# Nanobody design against a TlpA family disulfide reductase

The target is a TlpA family protein disulfide reductase from Mucilaginibacter segetis.

Target sequence: MLKGRNIKTDYSKNQYTLINFWASYCVPCRQENADLRQLYDKYKNKGFNIVSISIDENKDYWRQASRQDSIPWLNIAELTEQQGSKNIKNFAVKIIPSNYLIDSKGRIIAKDVSFTDLKKQVSENIE

The binder is a nanobody (VHH), starting from this sequence: QVQLQESGGGLVQPGGSLRLSCAASGTTRRIYGMGWYRQAPGKERELVASILSGYPPEYAESVEGRFTISRDNVKNTLYLQMNSLKPEDTAMYYCRDPLRLSWGQGTQVTVSS

Co-folded model of the target and the binder:
Amino acid sequence: MLKGRNIKTDYSKNQYTLINFWASYCVPCRQENADLRQLYDKYKNKGFNIVSISIDENKDYWRQASRQDSIPWLNIAELTEQQGSKNIKNFAVKIIPSNYLIDSKGRIIAKDVSFTDLKKQVSENIE
Amino acid sequence: QVQLQESGGGLVQPGGSLRLSCAASGTTRRIYGMGWYRQAPGKERELVASILSGYPPEYAESVEGRFTISRDNVKNTLYLQMNSLKPEDTAMYYCRDPLRLSWGQGTQVTVSS
């Protein structure tokens, strides 16, 4: 339960962490989840991590979409009105889908990276 | 950045009708989740109706059967058809997308005999 705080994750445990903003009603987000799952399954123990943050306000819609998309990584929702979301404010999220690619030192190294570029970055630079 | 403009409010007698519009401009992704809210003087804002992609429209109990939310994806416009208006529907009405962190000026609806 991360209400009222930023996501606590240890970026130093992974070479890359993708912070992914989505919602159950966001059609392109739903399509992207399948691509991310295949990449995550291949690299999850090799230095690549994903954290998804849902902007849903309806818990059932978020849970059902999460199950339908078979999301295996940390997937959280604040379940508050958008104006009360700390993560939307802290990451300056203006539209979804959106993402941030973060290195092991917690530095943002890319914003709104395409799946193609993400896959290339991960596959070419994780040893 | 999405810009939202509410319009269509006014003064109407009980039993009357109004149609509110919310025109969205800027980037296009905001259509996936939109809603109408209202705030009467001295009251907290409340959700009136919402329309989310992949889900049926939802309504507050107090307006169900009288109000209809709809959208025109070509014009990128959200509507609220309000029928059988009552004095308790008097409020400032706002539309909202998921990423709007502040409230605009809204459009005033006043139901008075």

The site on the target includes the stretch from S24 to P28, where a loop runs into a helix, together with the helical Y61 and loops bearing I55, E57, Q82, Q83 and V93 to I96. Residues are numbered sequentially along each chain, with no antibody numbering scheme.

All structures and changes in binding described here come from computation, and none has been measured. Each design is built from and compared with the reference, meaning the best design so far, which is initially the starting nanobody.

## 1. Y55R

With Y55R in CDR2, computed binding goes down. The binder's tyrosine hydrogen-bonds to target S24 and rests against S24, Y25 and Y61, whereas the arginine design has no reliable placement on the target. A flexible, charged chain is probably a poor substitute for a ring on this aromatic patch.

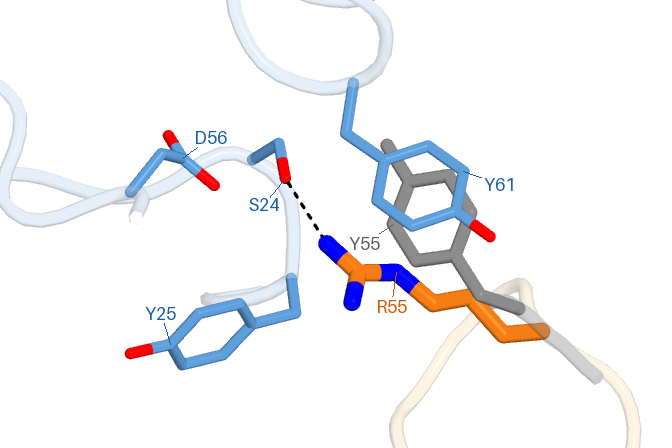
Y55R beside target S24, Y25, D56 and Y61, with the old side chain in gray, the new one in orange and target residues in blue. Here and below, any dashes link polar atoms that lie close in one sampled model; the text counts only contacts that most of the models share.

## 2. Y55S

Computed binding also goes down with Y55S, and the position of the binder becomes uncertain. Serine keeps a hydroxyl, but it is presumably too short to reproduce tyrosine's bond to target S24 or to cover Y25 and Y61.

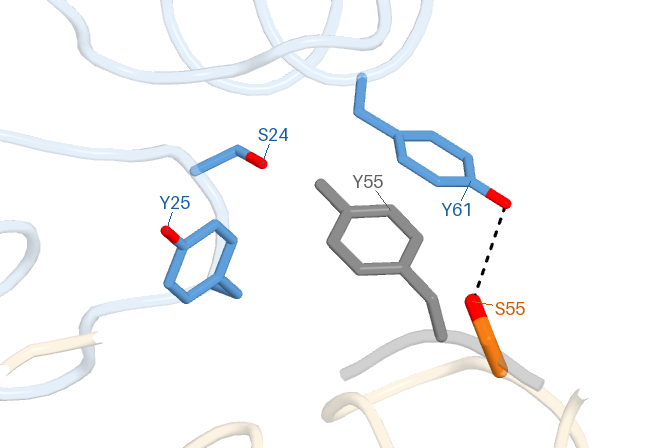
Y55S with target S24, Y25 and Y61.

## 3. Y55I

The replacement Y55I sends computed binding down. No dependable model of the complex emerges, so the new contacts are unknown. Isoleucine is nonpolar but branched, which suggests that hydrophobicity alone cannot replace a flat ring against target Y25 and Y61.

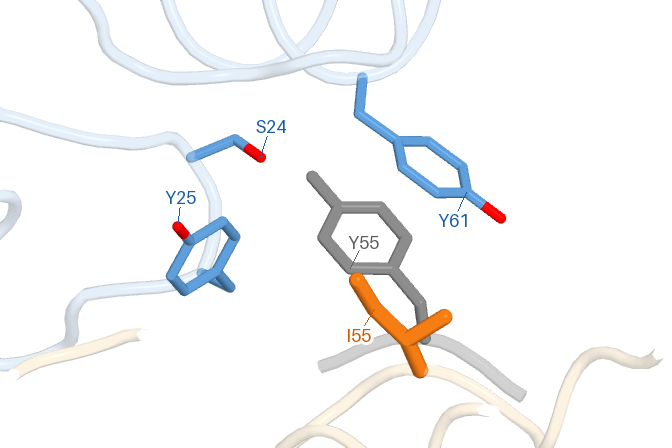
Y55I near target S24, Y25 and Y61.

## 4. L52W

For L52W in CDR2, computed binding goes down. The binder's leucine sits against target Y25 and Y61, sharing them with binder Y55. The tryptophan design cannot be placed with confidence, perhaps because its double ring crowds a space that leucine already fills.

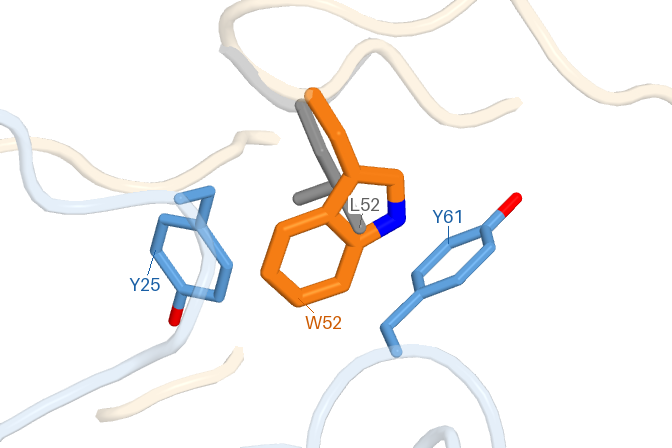
L52W laid onto the reference pose, with target Y25 and Y61.

## 5. S53T

S53T in CDR2 leaves computed binding about the same. Both serine and threonine touch target Y25, and the added methyl group finds no new partner. The position appears to accept either small polar side chain, and the reference keeps serine.

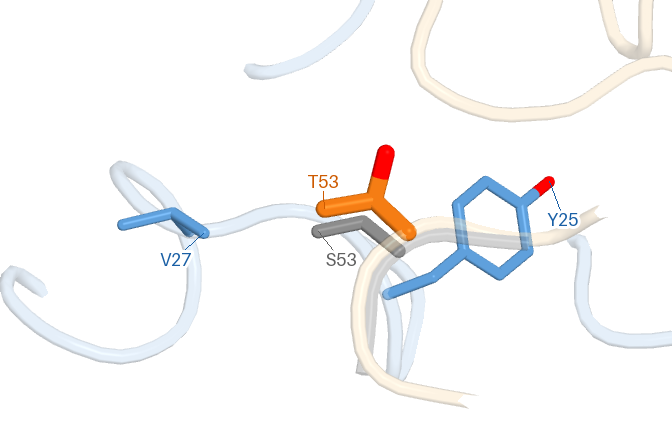
S53T with target Y25 and V27.

## 6. R96F

Computed binding goes down when CDR3 takes R96F. The binder's arginine lies against target Q82, while the phenylalanine design has no well-defined bound arrangement. A side chain with no polar group may be a poor partner for the glutamine's amide.

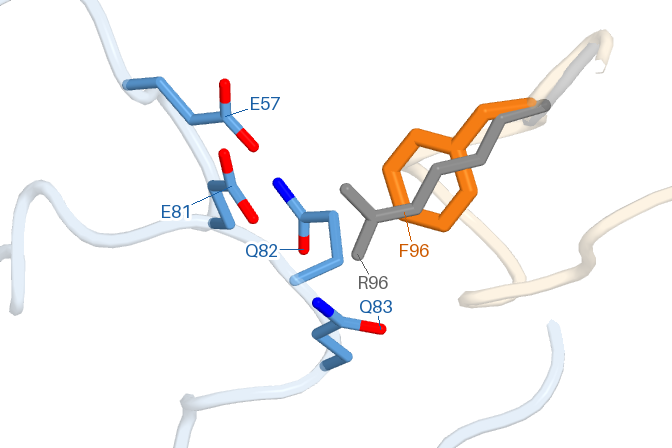
R96F laid onto the reference pose, with target E57, E81, Q82 and Q83.

## 7. L99W

With L99W in CDR3, computed binding goes down. The binder's leucine nestles against target I55, K94 and I95, where two isoleucines and the lysine's carbon chain offer nonpolar surface. Tryptophan may be too bulky there, although its model is too uncertain to show a clash.

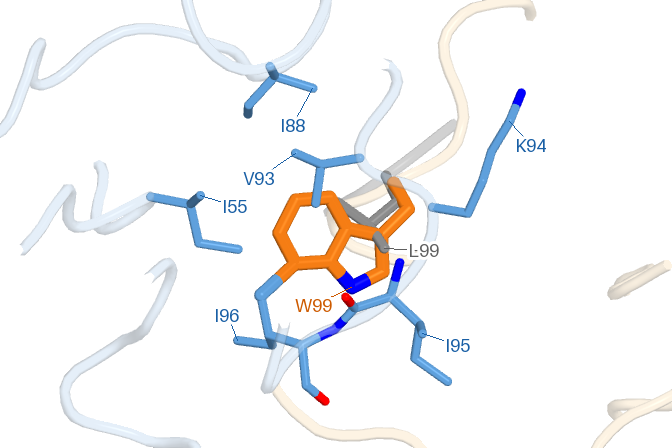
L99W among target I55, I88, V93, K94, I95 and I96.

## 8. Y55W

Computed binding holds about level with Y55W. Tryptophan preserves the hydrogen bond to target S24 and the packing against S24, Y25 and Y61, and it also reaches Q64. A large ring with a hydrogen-bond donor seems to be what it usefully shares with tyrosine. The extra contact brings no clear gain, so the reference keeps Y55.

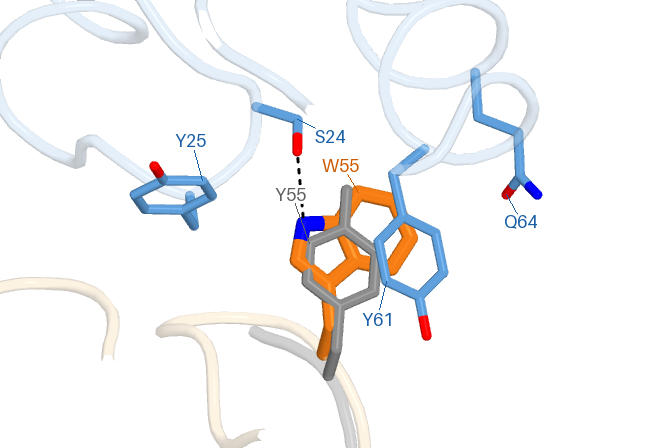
Y55W with target S24, Y25, Y61 and Q64.

## 9. L99F

L99F takes computed binding down. Leucine's fit against target I55, K94 and I95 gives way to a complex that cannot be modelled reliably. Since tryptophan also fares worse, this spot probably suits a compact aliphatic side chain better than a rigid ring.

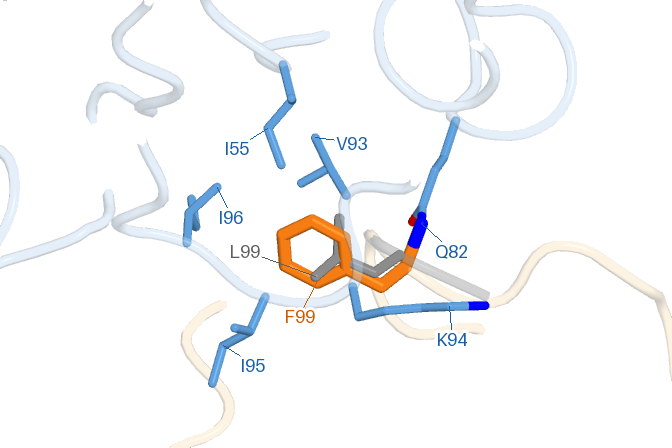
L99F among target I55, Q82, V93, K94, I95 and I96.

## 10. Y32M

After Y32M in CDR1, computed binding goes down. The binder's tyrosine lies along target Y25, C26, V27 and P28, and the methionine design settles into no trustworthy position. A thin, flexible chain may cover this stretch less well than a broad ring.

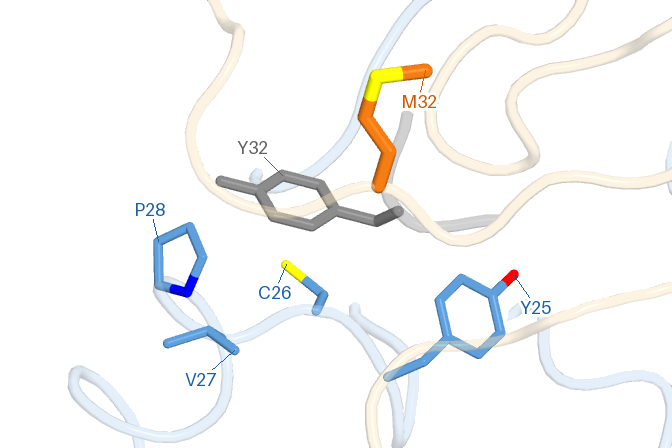
Y32M beside target Y25, C26, V27 and P28.

## 11. Y55H

Computed binding goes down with Y55H, and the binding geometry is left unresolved. Histidine is aromatic and can donate a hydrogen bond, but it is smaller and more polar than tyrosine or tryptophan. It may be unable to reach target S24 while also covering Y25 and Y61.

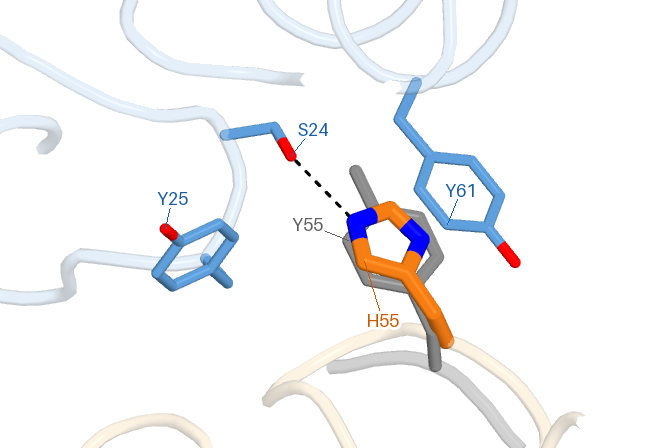
Y55H with target S24, Y25 and Y61.

## 12. R29S

With R29S in CDR1, computed binding goes up. The binder's arginine only grazes target I95, and serine makes no consistent contact. Elsewhere, binder L99 gains target Y25 and loses K94, while binder Y32 and S53 lose their packing against Y25.

These contacts do not clearly explain the gain, though removing a long, charged side chain from the rim may let the loops settle differently. R29S is carried forward as the new reference.

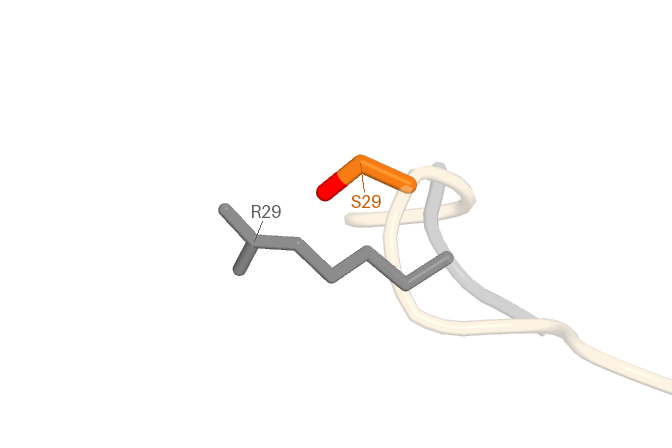
R29S with the old binder laid onto the new pose and no target residue close enough to draw.

## 13. P98K

Adding P98K in CDR3 sends computed binding up. In the reference, the binder's proline touches target Y25 and makes a backbone hydrogen bond to Q82. Lysine still touches Y25, makes a backbone hydrogen bond to it and forms a salt bridge with target E57. Binder R96 also gains packing against Q82.

The charge pair is a plausible source of the gain. Lysine also has the backbone NH that proline lacks, and this design cannot separate the two effects. The reference becomes R29S+P98K.

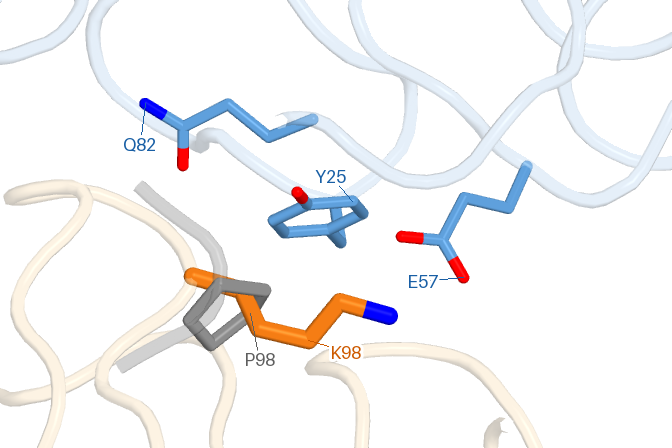
P98K with target Y25, E57 and Q82.

## 14. Y55L

Y55L drives computed binding far down. In this reference the binder's tyrosine still bonds to target S24 and lies against S24, Y25 and Y61, but the leucine design yields no credible placement. As with isoleucine, the likely problem is losing both the broad ring and its polar group.

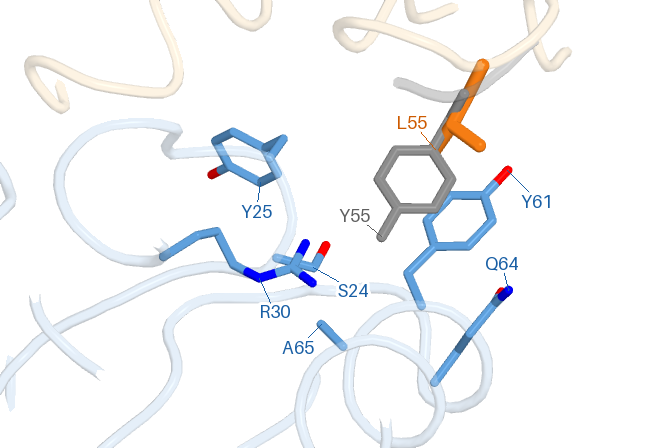
Y55L with target S24, Y25, R30, Y61, Q64 and A65.

## 15. R96Y

Computed binding goes up sharply with R96Y. Here both arginine and tyrosine hydrogen-bond to target Q82 and press against it. Framework residue W103 of the binder gains packing against target Q83, while hydrogen bonds from binder Y37 to target E57 and from binder E58 to target N58 disappear.

The contacts alone do not account for so large a gain. Tyrosine may hold Q82 with a more rigid side chain while keeping a polar group that phenylalanine lacks. However, R96F is built on the starting nanobody, so that comparison does not isolate the hydroxyl. The reference becomes R29S+R96Y+P98K.

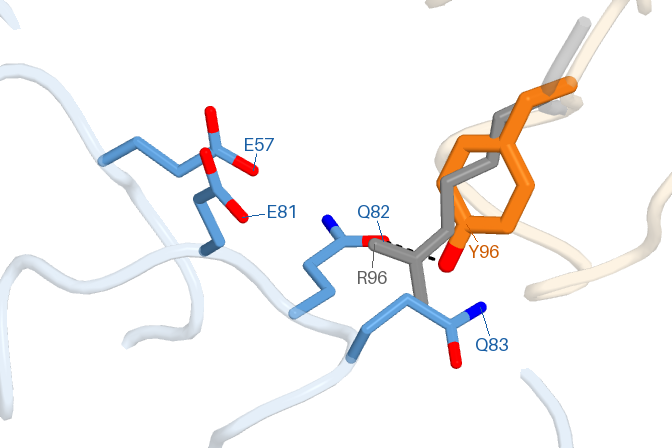
R96Y with target E57, E81, Q82 and Q83.

## 16. Y32W

Y32W leaves computed binding essentially unchanged. Tryptophan lies against target V27 and P28, just as tyrosine does in the reference. Together with the methionine result, this suggests that an aromatic face matters and extra ring size adds little. The reference keeps Y32.

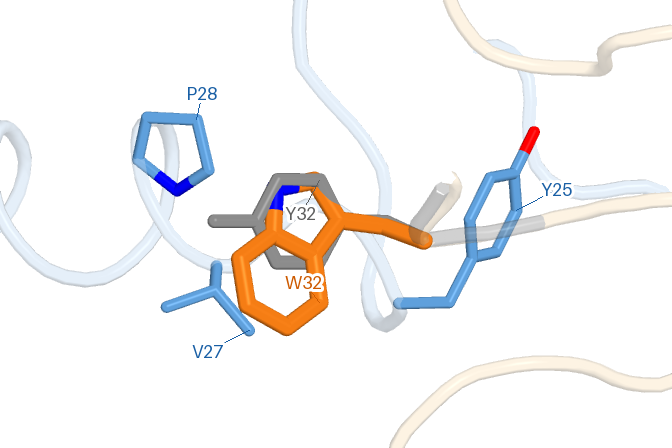
Y32W beside target Y25, V27 and P28.

## 17. G33N

With G33N in CDR1, computed binding goes down. Glycine only brushes target Y25, whereas asparagine packs against it, and binder E58 regains its hydrogen bond to target N58. However, binder Y32 loses target V27 and P28, and binder L101 loses target I88. The added side chain seems to displace more useful nonpolar contacts, and the reference keeps glycine.

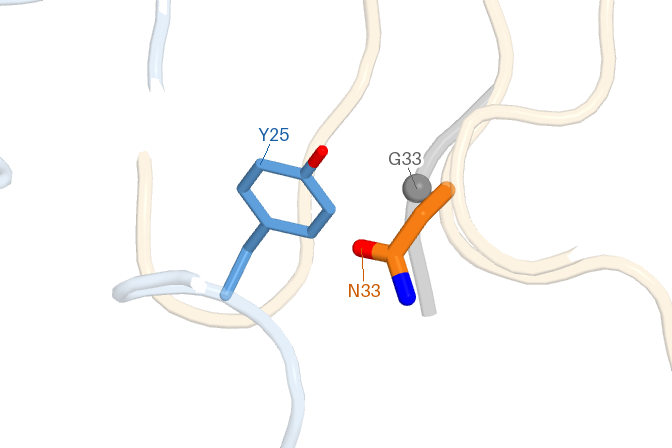
G33N next to target Y25.

## The resulting nanobody

The best design overall is R29S+R96Y+P98K, with computed binding far above the start and a confidently predicted interface.

Final sequence: QVQLQESGGGLVQPGGSLRLSCAASGTTSRIYGMGWYRQAPGKERELVASILSGYPPEYAESVEGRFTISRDNVKNTLYLQMNSLKPEDTAMYYCYDKLRLSWGQGTQVTVSS

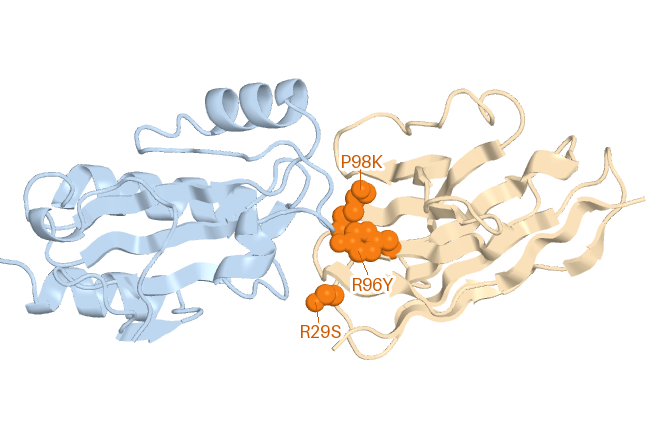
The whole final complex, with the target in pale blue, the binder in pale orange and side chains that differ from the start as orange spheres.

## What this target wants from a binder

The predictions favor close packing around target Y25 and Y61. Binder L52 and Y55 touch both, binder S53 touches Y25, and binder E58 hydrogen-bonds to Y61. Position 55 does best with a large aromatic donor, tyrosine or tryptophan, while position 53 accepts serine or threonine. In CDR1, an aromatic residue at 32 covers target V27 and P28, with glycine preferred to asparagine at 33 and serine to arginine at 29.

In CDR3, the predictions favor tyrosine at 96 against target Q82, and lysine at 98 pairing with target E57 while making backbone hydrogen bonds to Y25 and Q82. Binder L99 ends up against target C26 and I96, bonding backbone to backbone with I96. Binder R100 meets target I95, binder L101 covers target I88, V93 and K94, and binder W103 rests on target Q83, though no replacement probes these three positions.

The choices to avoid, judging by computed binding, are small, aliphatic or charged residues and histidine at binder position 55, bulky rings in place of L52 or L99, methionine at 32 and, at least in the starting nanobody, phenylalanine at 96.